# A nanobody interface with interleukin-18

The target was interleukin-18 from Nothobranchiidae: MASKDSSAITFAAVFDNSFYFNELENGYDEDSFKINGQPPMPCWIQSYDRKFLVVKNTECIFEDRNLGERKQHDSSFRIQVYRNTELQQQTKAVMLYSVDQDEKVMVVCCRTDTEVCPEAMNLADLQNIKDSGHKAMFFMTNLKNDTYMFESTLHKGKFLSFEPSQDSCLHKLILHPYEVDDTDHTINMIVSKEK

The starting nanobody, numbered sequentially along its chain: DVQLVESGGGLVQPGGSLRLSCAASGRTFILRNFGWFRQAPGKEREFVVAIAYHGRTEDAVSLEGRFTISRDNAKNTVYLQINSLRPEDTAVYYCASGTPAYSYSLNREENYDYWGQGTLVTVSS

In silico complex, binder last:
């Protein structure tokens, strides 16, 4: 007989003055991140110096965008919030993605501890994440107003940032450690709701 | 440019409870990790408990969960709740603050760049 039908009883959270007991099966209570049921938030994402995040083929870059260019699909992002029990009020677990003309979902992913690239993914495969770190999962923390920072859950201590190119019109999206003396605030991202 | 001031220390009886406070001033409390360390007379300073900016906590296993950290971002204050006090808990307790870069290695003194002066807790025998 399959031993998977027999699982340890865990003490569930108290609701309505009742105690609940859960059985651990197929990862129901083992997921570190569970999609929270809210629709993703459409948004623009900007660097500290107000360039717009854009998906360009195999990379994410920050570039200047006028009003008409901002409405294009490659700068229209979605932020999907996930539940995670370890987080404080100002921090949410999120994935960031854009949807192209063919409804292809391009997810912002940490390829290495410094490289960030868009990857095509099926959102149905991203509903529940068992691991405590994932290449597409970030801790999004509100600093004040519309300013946020994004820590990689996979590459801990590394934050979404940018590296200016020799052409100062473009910034490459990267992962970068938090540095105490970073006066340029390159880890600070501005998130604006798309109308 | 972060200043930390501990308070709430004093003389307590064994089995009692005590709550220490750490008032933080300076830049951006919400981005700081905080830890509590203690130093008993004649001993090296040791880790007690810590909380990361995003809420992850870490505690010293040897202290058997008797020490609980919390933070109130609205009041820029970190708390240490000490329960079931024992004479061996007599020590100077220090609050420390570190950057988000070390949110997953909170038990190391070198990962904290600002420290309070400490508050003395004495547990009578």
């Amino acid at each position: 007989m399959a031993s998977k039908d027999s699982s340890a009883i865990t003490f569930a959270a108290v609701f309505d003055n009742s105690f609940y007991f859960n059985e651990l099966e197929n990862g129901y209570d083992e997921d570190s991140f569970k999609i929270n049921g809210q629709p993703p938030m459409p948004c623009w994402i900007q660097s500290y110096d107000r360039k717009f995040l854009v998906v360009k083929n195999t990379e994410c870059i920050f570039e200047d965008r006028n009003l008409g260019e901002r409405k294009q699909h490659d700068s229209s992002f979605r932020i999907q919030v996930y539940r995670n029990t370890e987080l404080q009020q100002q921090t949410k677990a999120v994935m960031l993605y854009s949807v192209d003309q063919d409804e292809k979902v391009m997810v912002v992913c940490c390829r290495t501890d410094t490289e960030v690239c868009p990857e095509a993914m099926n959102l149905a495969d991203l509903q529940n994440i068992k691991d405590s770190g994932h290449k597409a999962m970030f801790f999004m923390t509100n600093l004040k107003n519309d300013t946020y920072m994004f820590e990689s859950t996979l590459h801990k201590g590394k934050f979404l940032s940018f590296e200016p190119s020799q052409d100062s019109c473009l910034h490459k999206l990267i992962l970068h450690p938090y540095e105490v003396d970073d006066t340029d605030h390159t880890i600070n991202m501005i998130v604006s709701k798309e109308k | 440019d972060v200043q930390l001031v501990e308070s709430g220390g004093g003389l307590v009886q064994p089995g009692g409870s005590l709550r220490l406070s750490c008032a933080a001033s300076g830049r951006t409390f919400i981005l700081r990790n905080f830890g509590w360390f203690r130093q008993a007379p004649g001993k090296e300073r040791e880790f007690v408990v810590a909380i990361a900016y995003h809420g992850r906590t870490e505690d010293a296993v040897s202290l058997e969960g008797r020490f609980t950290i919390s933070r109130d971002n609205a009041k820029n204050t970190v708390y240490l709740q000490i329960n079931s006090l024992r004479p061996e808990d007599t020590a100077v307790y220090y609050c420390a603050s570190g950057t988000p870069a070390y949110s997953y290695s909170l038990n190391r003194e070198e990962n904290y760049d600002y420290w309070g002066q400490g508050t003395l807790v004495t547990v009578s025998s």

All structures and outcomes described here come from computational prediction rather than from measurement.

## CDR1, CDR2 and the target strands

The predicted affinity of the Y53W, H54R, Y104S variant came out far behind that of the starting design, the first reference. No reliable bound structure emerged. In the reference, Y53 lay against target T141 and hydrogen-bonded to E151, while H54 rested on target T91 and F139 and formed a backbone-to-backbone hydrogen bond with Q88. Y104 leaned on target K156. The mutations thus replaced three contacting rings at once, and their effects could not be separated.

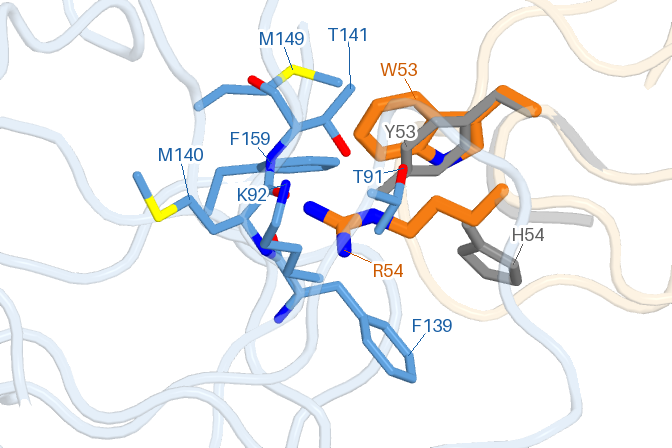
H54R and Y53W overlaid on the reference pose near target T91, F139 and T141, with old side chains gray, new ones orange and target residues blue. Only one of the repeated predictions is pictured each time, with dashes for its possible hydrogen bonds; the text counts only contacts that most of the models share.

In the I30Y, L31M, H54N variant, the modelled interaction with the target was greatly weakened, and its geometry was uncertain. I30 had contacted target Q90, and L31 the hydrophobic pair L143 and M149. Asparagine retains some of histidine's polarity but lacks its ring, so it may have covered target F139 poorly, although the CDR1 mutations could also have contributed.

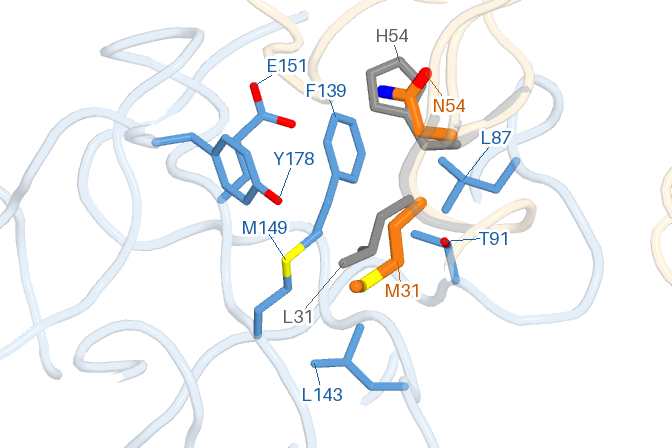
H54N and L31M overlaid on the reference pose near target T91, F139, L143 and M149.

The L31M, E58Y pair seemed to help predicted binding greatly, and this variant became the reference. Where leucine had reached only target L143 and M149, the longer, flexible methionine also reached T141, F159 and Y178. E58 had lacked a lasting contact, whereas Y58 met target F11. The binder settled differently, bringing H54 against target L87 and taking I30 off Q90. Broader nonpolar packing plausibly explained the gain, but neither mutation was tested alone. L31M had also appeared in the preceding variant, so it evidently did not guarantee improvement.

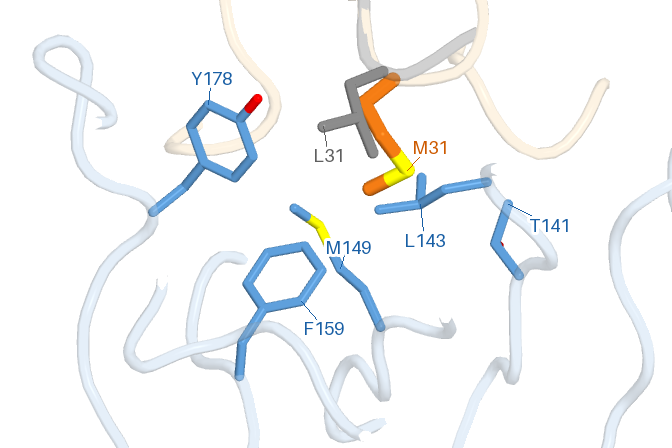
L31M among target T141, L143, M149, F159 and Y178, with the old binder overlaid on the new pose.

Predicted affinity following H54R, P100V and N107I turned out much lower, with no dependable placement of the binder. H54 had been nestled against target L87, T91 and F139, a largely nonpolar setting for arginine's charge. P100 had lain against target F159 and Y178. Proline both stiffens a loop and sits well on aromatic rings, and valine may have done neither job as well. N107 had had no regular partner.

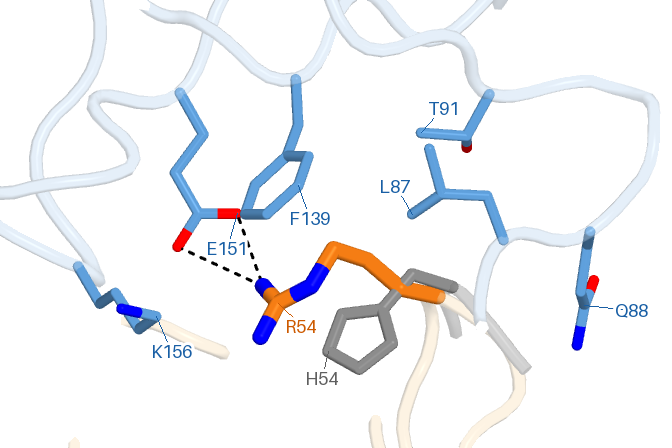
H54R beside target L87, Q88, T91 and F139.

## CDR2 and the target loop around E86

Carrying R56H, S105G and N111Y, the binder was predicted to attach more firmly, and all three mutations entered the reference. R56 had formed a salt bridge with target E86; H56 stayed against E86 and hydrogen-bonded to N84 instead. G105 only grazed the target, as serine had, and position 111 remained unengaged.

The binder also repositioned. Y102 gained target K156 and G157, while Y104 left K156, H54 left L87 and framework R71 left Q88. The salt bridge was thus dispensable, and the benefit may have come from the new hydrogen bond, the new seat for Y102, or both.

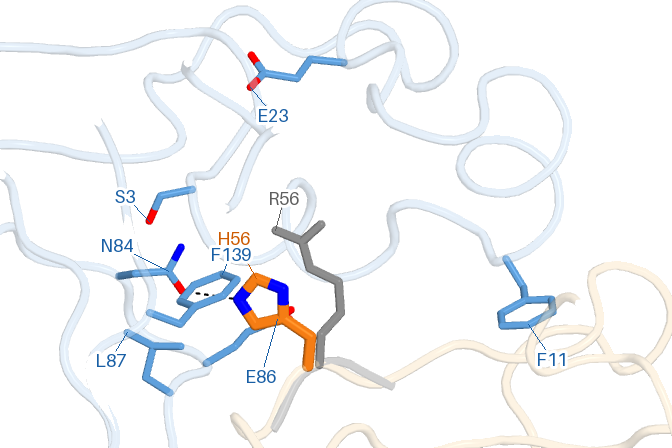
R56H beside target N84, E86 and L87.

The Y53W, H56R variant was expected to bind far more weakly than the reference, and its complex could not be modelled with confidence. Y53 had contacted target T141 and E151, with hydrogen bonds to E151 and, through its backbone, to Q88. Tryptophan is bulkier and has no hydroxyl. H56R removed the side chain that bonded to target N84, but arginine had been accommodated in earlier references, making Y53W the likelier cause of so large a loss.

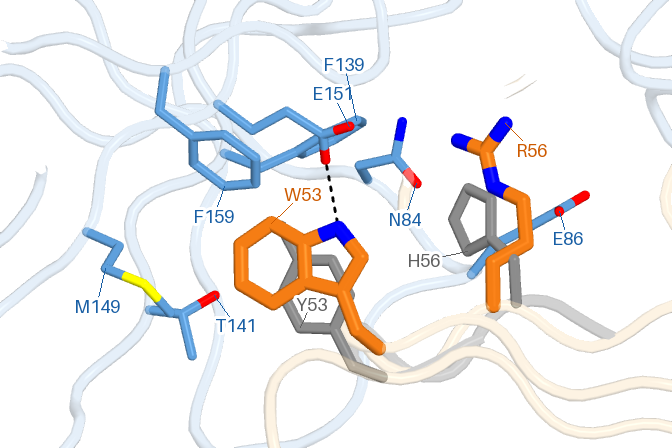
Y53W and H56R with target N84, E86, T141 and E151.

The computed affinity of the H56Y, N107F variant came out behind the reference. Y56 kept a hydrogen bond to target N84 and spread across N84, E86, L87 and F139, while F107 lost asparagine's faint touch on target F15. In the altered pose, S103 hydrogen-bonded to target E151 and Y104 regained K156, but M31 lost target Y178 and Y102 lost both K156 and G157. Extra local packing had apparently come at the expense of contacts elsewhere.

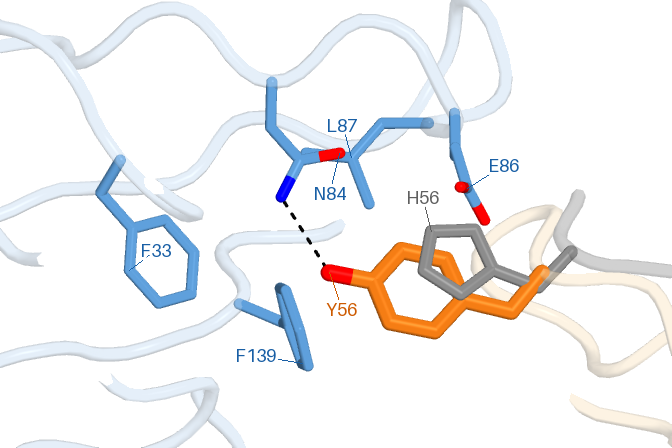
H56Y among target N84, E86, L87 and F139.

In the H54D, H56N, T57W variant, the predicted interaction was severely weakened, leaving no trustworthy structure. Both histidines had been engaged, H54 with target Q88, T91 and F139, and H56 with N84 and E86, whereas T57 had only skimmed E86. Aspartate and asparagine offered less packing surface, and an added negative charge may have been unwelcome near target E86 and E151.

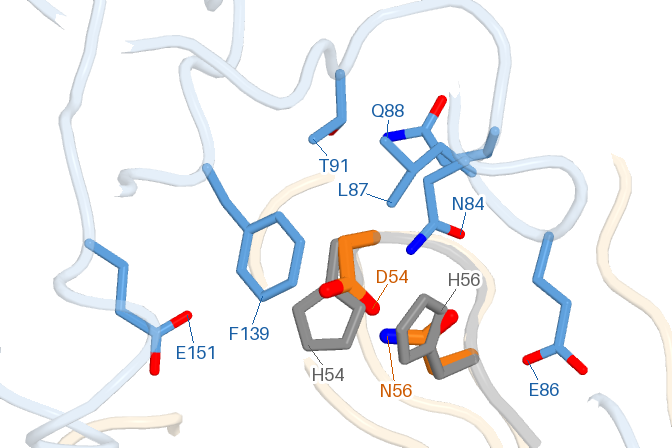
H54D and H56N overlaid on the reference pose near target N84, E86, T91 and F139.

## CDR3 and the edges of the interface

The R32Q, Y104V, R108T combination seemed to help the modelled binding, and it was carried forward as the reference. None of the three original residues had been in sustained contact with the target, and among their replacements only V104 came close, brushing target V14. The contacts did not explain the gain. Removing two positive charges and a bulky ring may have acted indirectly.

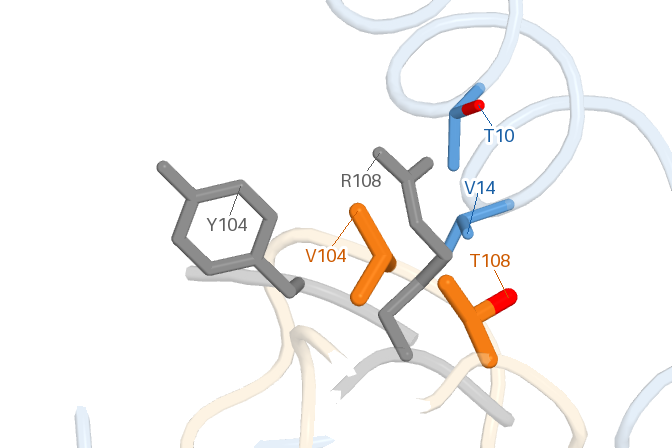
Y104V and R108T with target T10 and V14.

Computed affinity following Y102W and N107S turned out much lower. Y102 had covered target K156 and G157, but W102 retained only K156, and the binder moved. Position 107 was unengaged before and after. A tyrosine ring can lie closely along a lysine chain and the exposed backbone of a glycine; the larger indole perhaps fitted this surface less well.

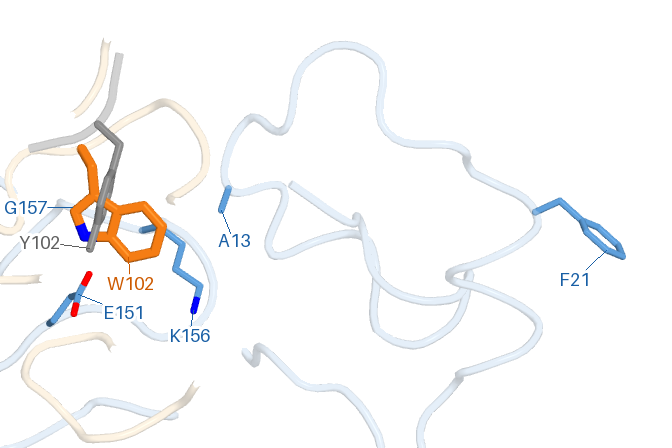
Y102W beside target K156 and G157.

Carrying H54W, Y58F and L106M, the binder was predicted to attach far less firmly, and no convincing pose was found. Y58 no longer had a persistent partner in the reference, nor did L106, which directed suspicion to position 54. Tryptophan kept an aromatic ring there, so the result suggested that aromaticity was not enough to replace histidine against target T91 and F139.

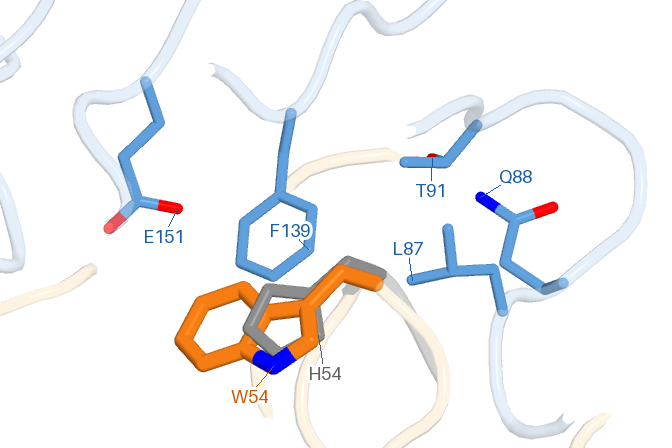
H54W overlaid on the reference pose near target Q88, T91 and F139.

The I30F, Y53F, V104E variant was expected to show much weaker binding than the reference, and its position on the target was unresolved. I30 had only skirted target T141, N142 and L143, and V104 had skirted V14. Y53, by contrast, lay against target T141, E151 and F159. Phenylalanine lacked the hydroxyl able to hydrogen-bond to E151, a plausible cause, though added bulk at 30 or charge at 104 could have mattered too.

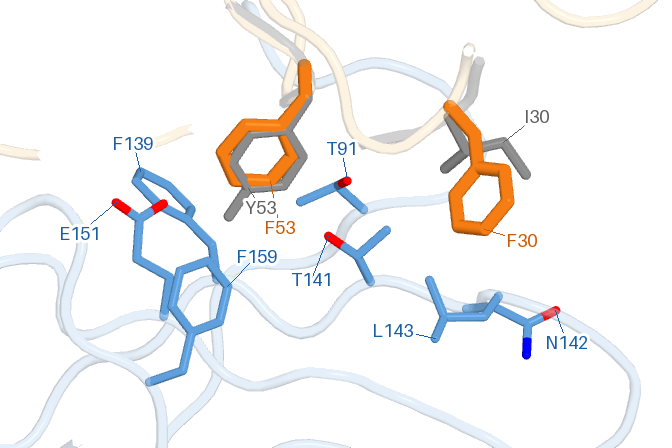
Y53F and I30F overlaid on the reference pose near target T141, L143, E151 and F159.

The modelled affinity of the A101H, T108I variant came out far behind the reference. A101 had lightly touched target Y178, whereas H101 lightly touched G157 as the binder reoriented. I108 found target F19, where threonine had made no stable contact. That new hydrophobic contact was not enough, possibly because a larger residue between P100 and Y102 disturbed the loop.

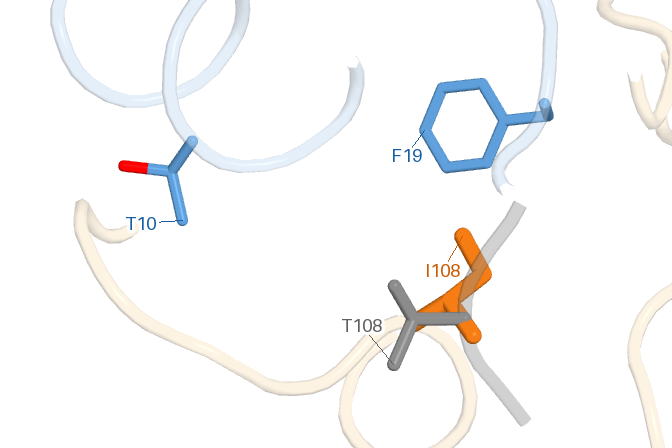
T108I beside target T10 and F19.

## CDR2 and CDR3 across the target surface

In the Y53R, P100A, S103N variant, the computed interaction was sharply weakened, with no credible bound arrangement. Y53 and P100 had both rested on target F159, and P100 on Y178 as well; S103 had been free. Arginine could in principle pair with target E151, but it would not reproduce tyrosine's shape, and alanine gave up proline's ring. Together they probably undermined the packing around target F159.

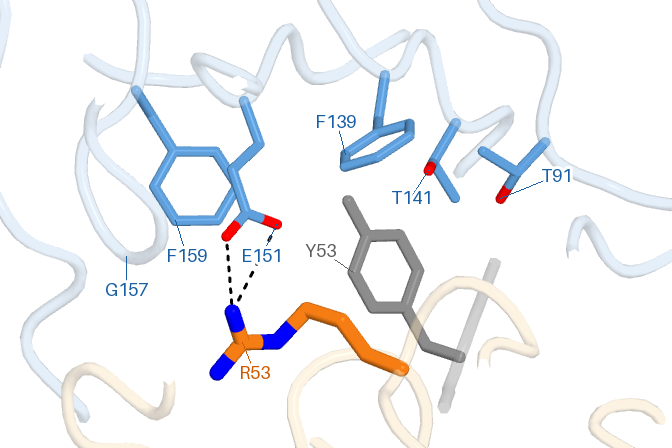
Y53R among target T141, E151 and F159.

The H54R, Y58F, T99D combination seemed to hurt predicted binding badly, and the model could not settle on a complex. Besides again replacing the histidine against target T91 and F139, it put a carboxylate where T99 had met target Y178. Partly burying either new charge could have been costly. Y58 had offered no enduring contact to lose.

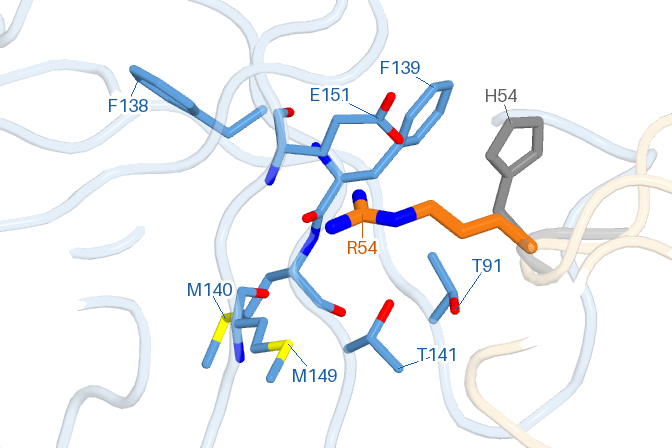
H54R overlaid on the reference pose near target T91, F139 and T141.

Predicted affinity following G55V, D59H and Y102L turned out much lower. V55 grazed target E86 and Q88, as glycine had, and position 59 stayed clear of the target. In the rearranged complex, L102 lost target K156 and kept only a marginal contact with G157. Leucine presumably could not match tyrosine's flat face, though valine may also have strained the CDR2 turn.

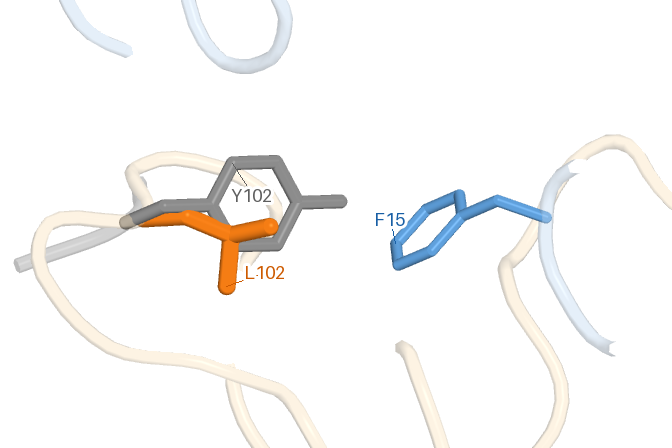
Y102L with target F15, the old binder overlaid on the new pose.

Carrying H54V, Y58L and A101Y, the binder was expected to attach much less firmly, and no pose could be trusted. Branched valine replaced the ring against target T91 and F139, and tyrosine demanded room where A101 had just reached target Y178. Y58 had been unengaged. As with the other mutations at positions 54 and 101, a poorer fit was a reasonable but unisolated explanation.

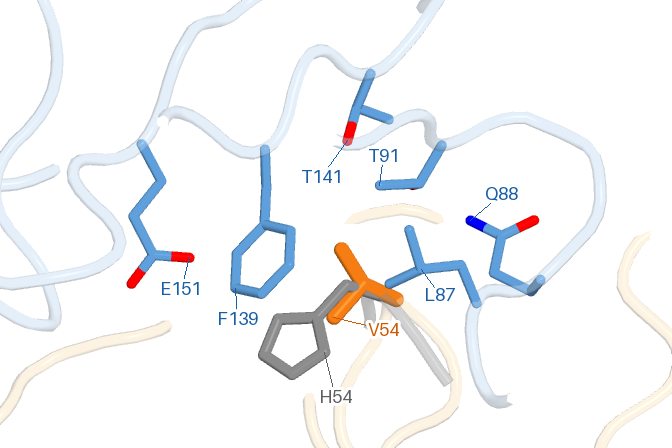
H54V overlaid on the reference pose near target Q88, T91 and F139.

The G105T, N107D variant was predicted to bind far more weakly than the reference. T105 lost glycine's slight contact with target V14, and position 107 still had no partner. More tellingly, the binder moved and the unmutated Y102 came away from target K156 and G157. Glycine may have allowed CDR3 a shape that seated Y102, although the new charge at 107 could not be excluded as a cause.

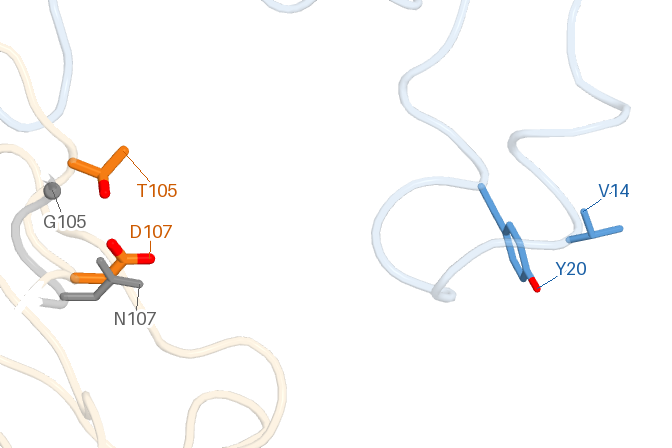
G105T and N107D with target V14 and Y20.

## What the target asks of a binder

The best design carried L31M, R32Q, R56H, E58Y, Y104V, S105G, R108T and N111Y. It had a confidently modelled interface and far better predicted binding than the starting nanobody.

Its sequence was: DVQLVESGGGLVQPGGSLRLSCAASGRTFIMQNFGWFRQAPGKEREFVVAIAYHGHTYDAVSLEGRFTISRDNAKNTVYLQINSLRPEDTAVYYCASGTPAYSVGLNTEEYYDYWGQGTLVTVSS

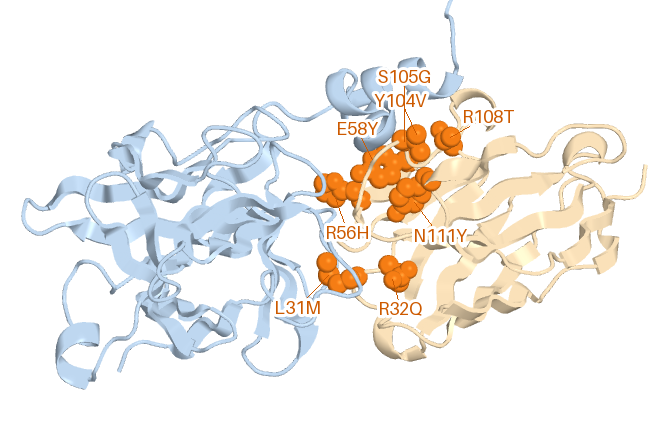
The final complex, with the target pale blue, the binder pale orange and side chains that differ from the start as orange spheres.

The predictions favored a flexible hydrophobic residue at binder position 31, where methionine spanned target T141, L143, M149, F159 and Y178. In CDR2 they favored tyrosine at 53 for packing and a hydrogen bond to target E151, histidine at 54 against target T91 and F139, and histidine at 56 beside target N84 and E86. Backbone hydrogen bonds tied positions 53 and 54 to target Q88. The framework contributed through V61 against target F19 and a hydrogen bond from N73 to target Q90.

In CDR3, the predictions favored T99 and P100 against target Y178, with the proline also on F159, and tyrosine at 102 over target K156 and G157. Small residues at 101 and 105 appeared to support this arrangement.

The predictions disfavored replacing Y53, H54, P100 or Y102, enlarging A101, and gaining new contacts at the cost of established ones. Every variant mutated at 53 or 54 lost a well-defined pose. Because mutations always came in groups, these preferences were inferences from recurring patterns rather than effects isolated at single positions.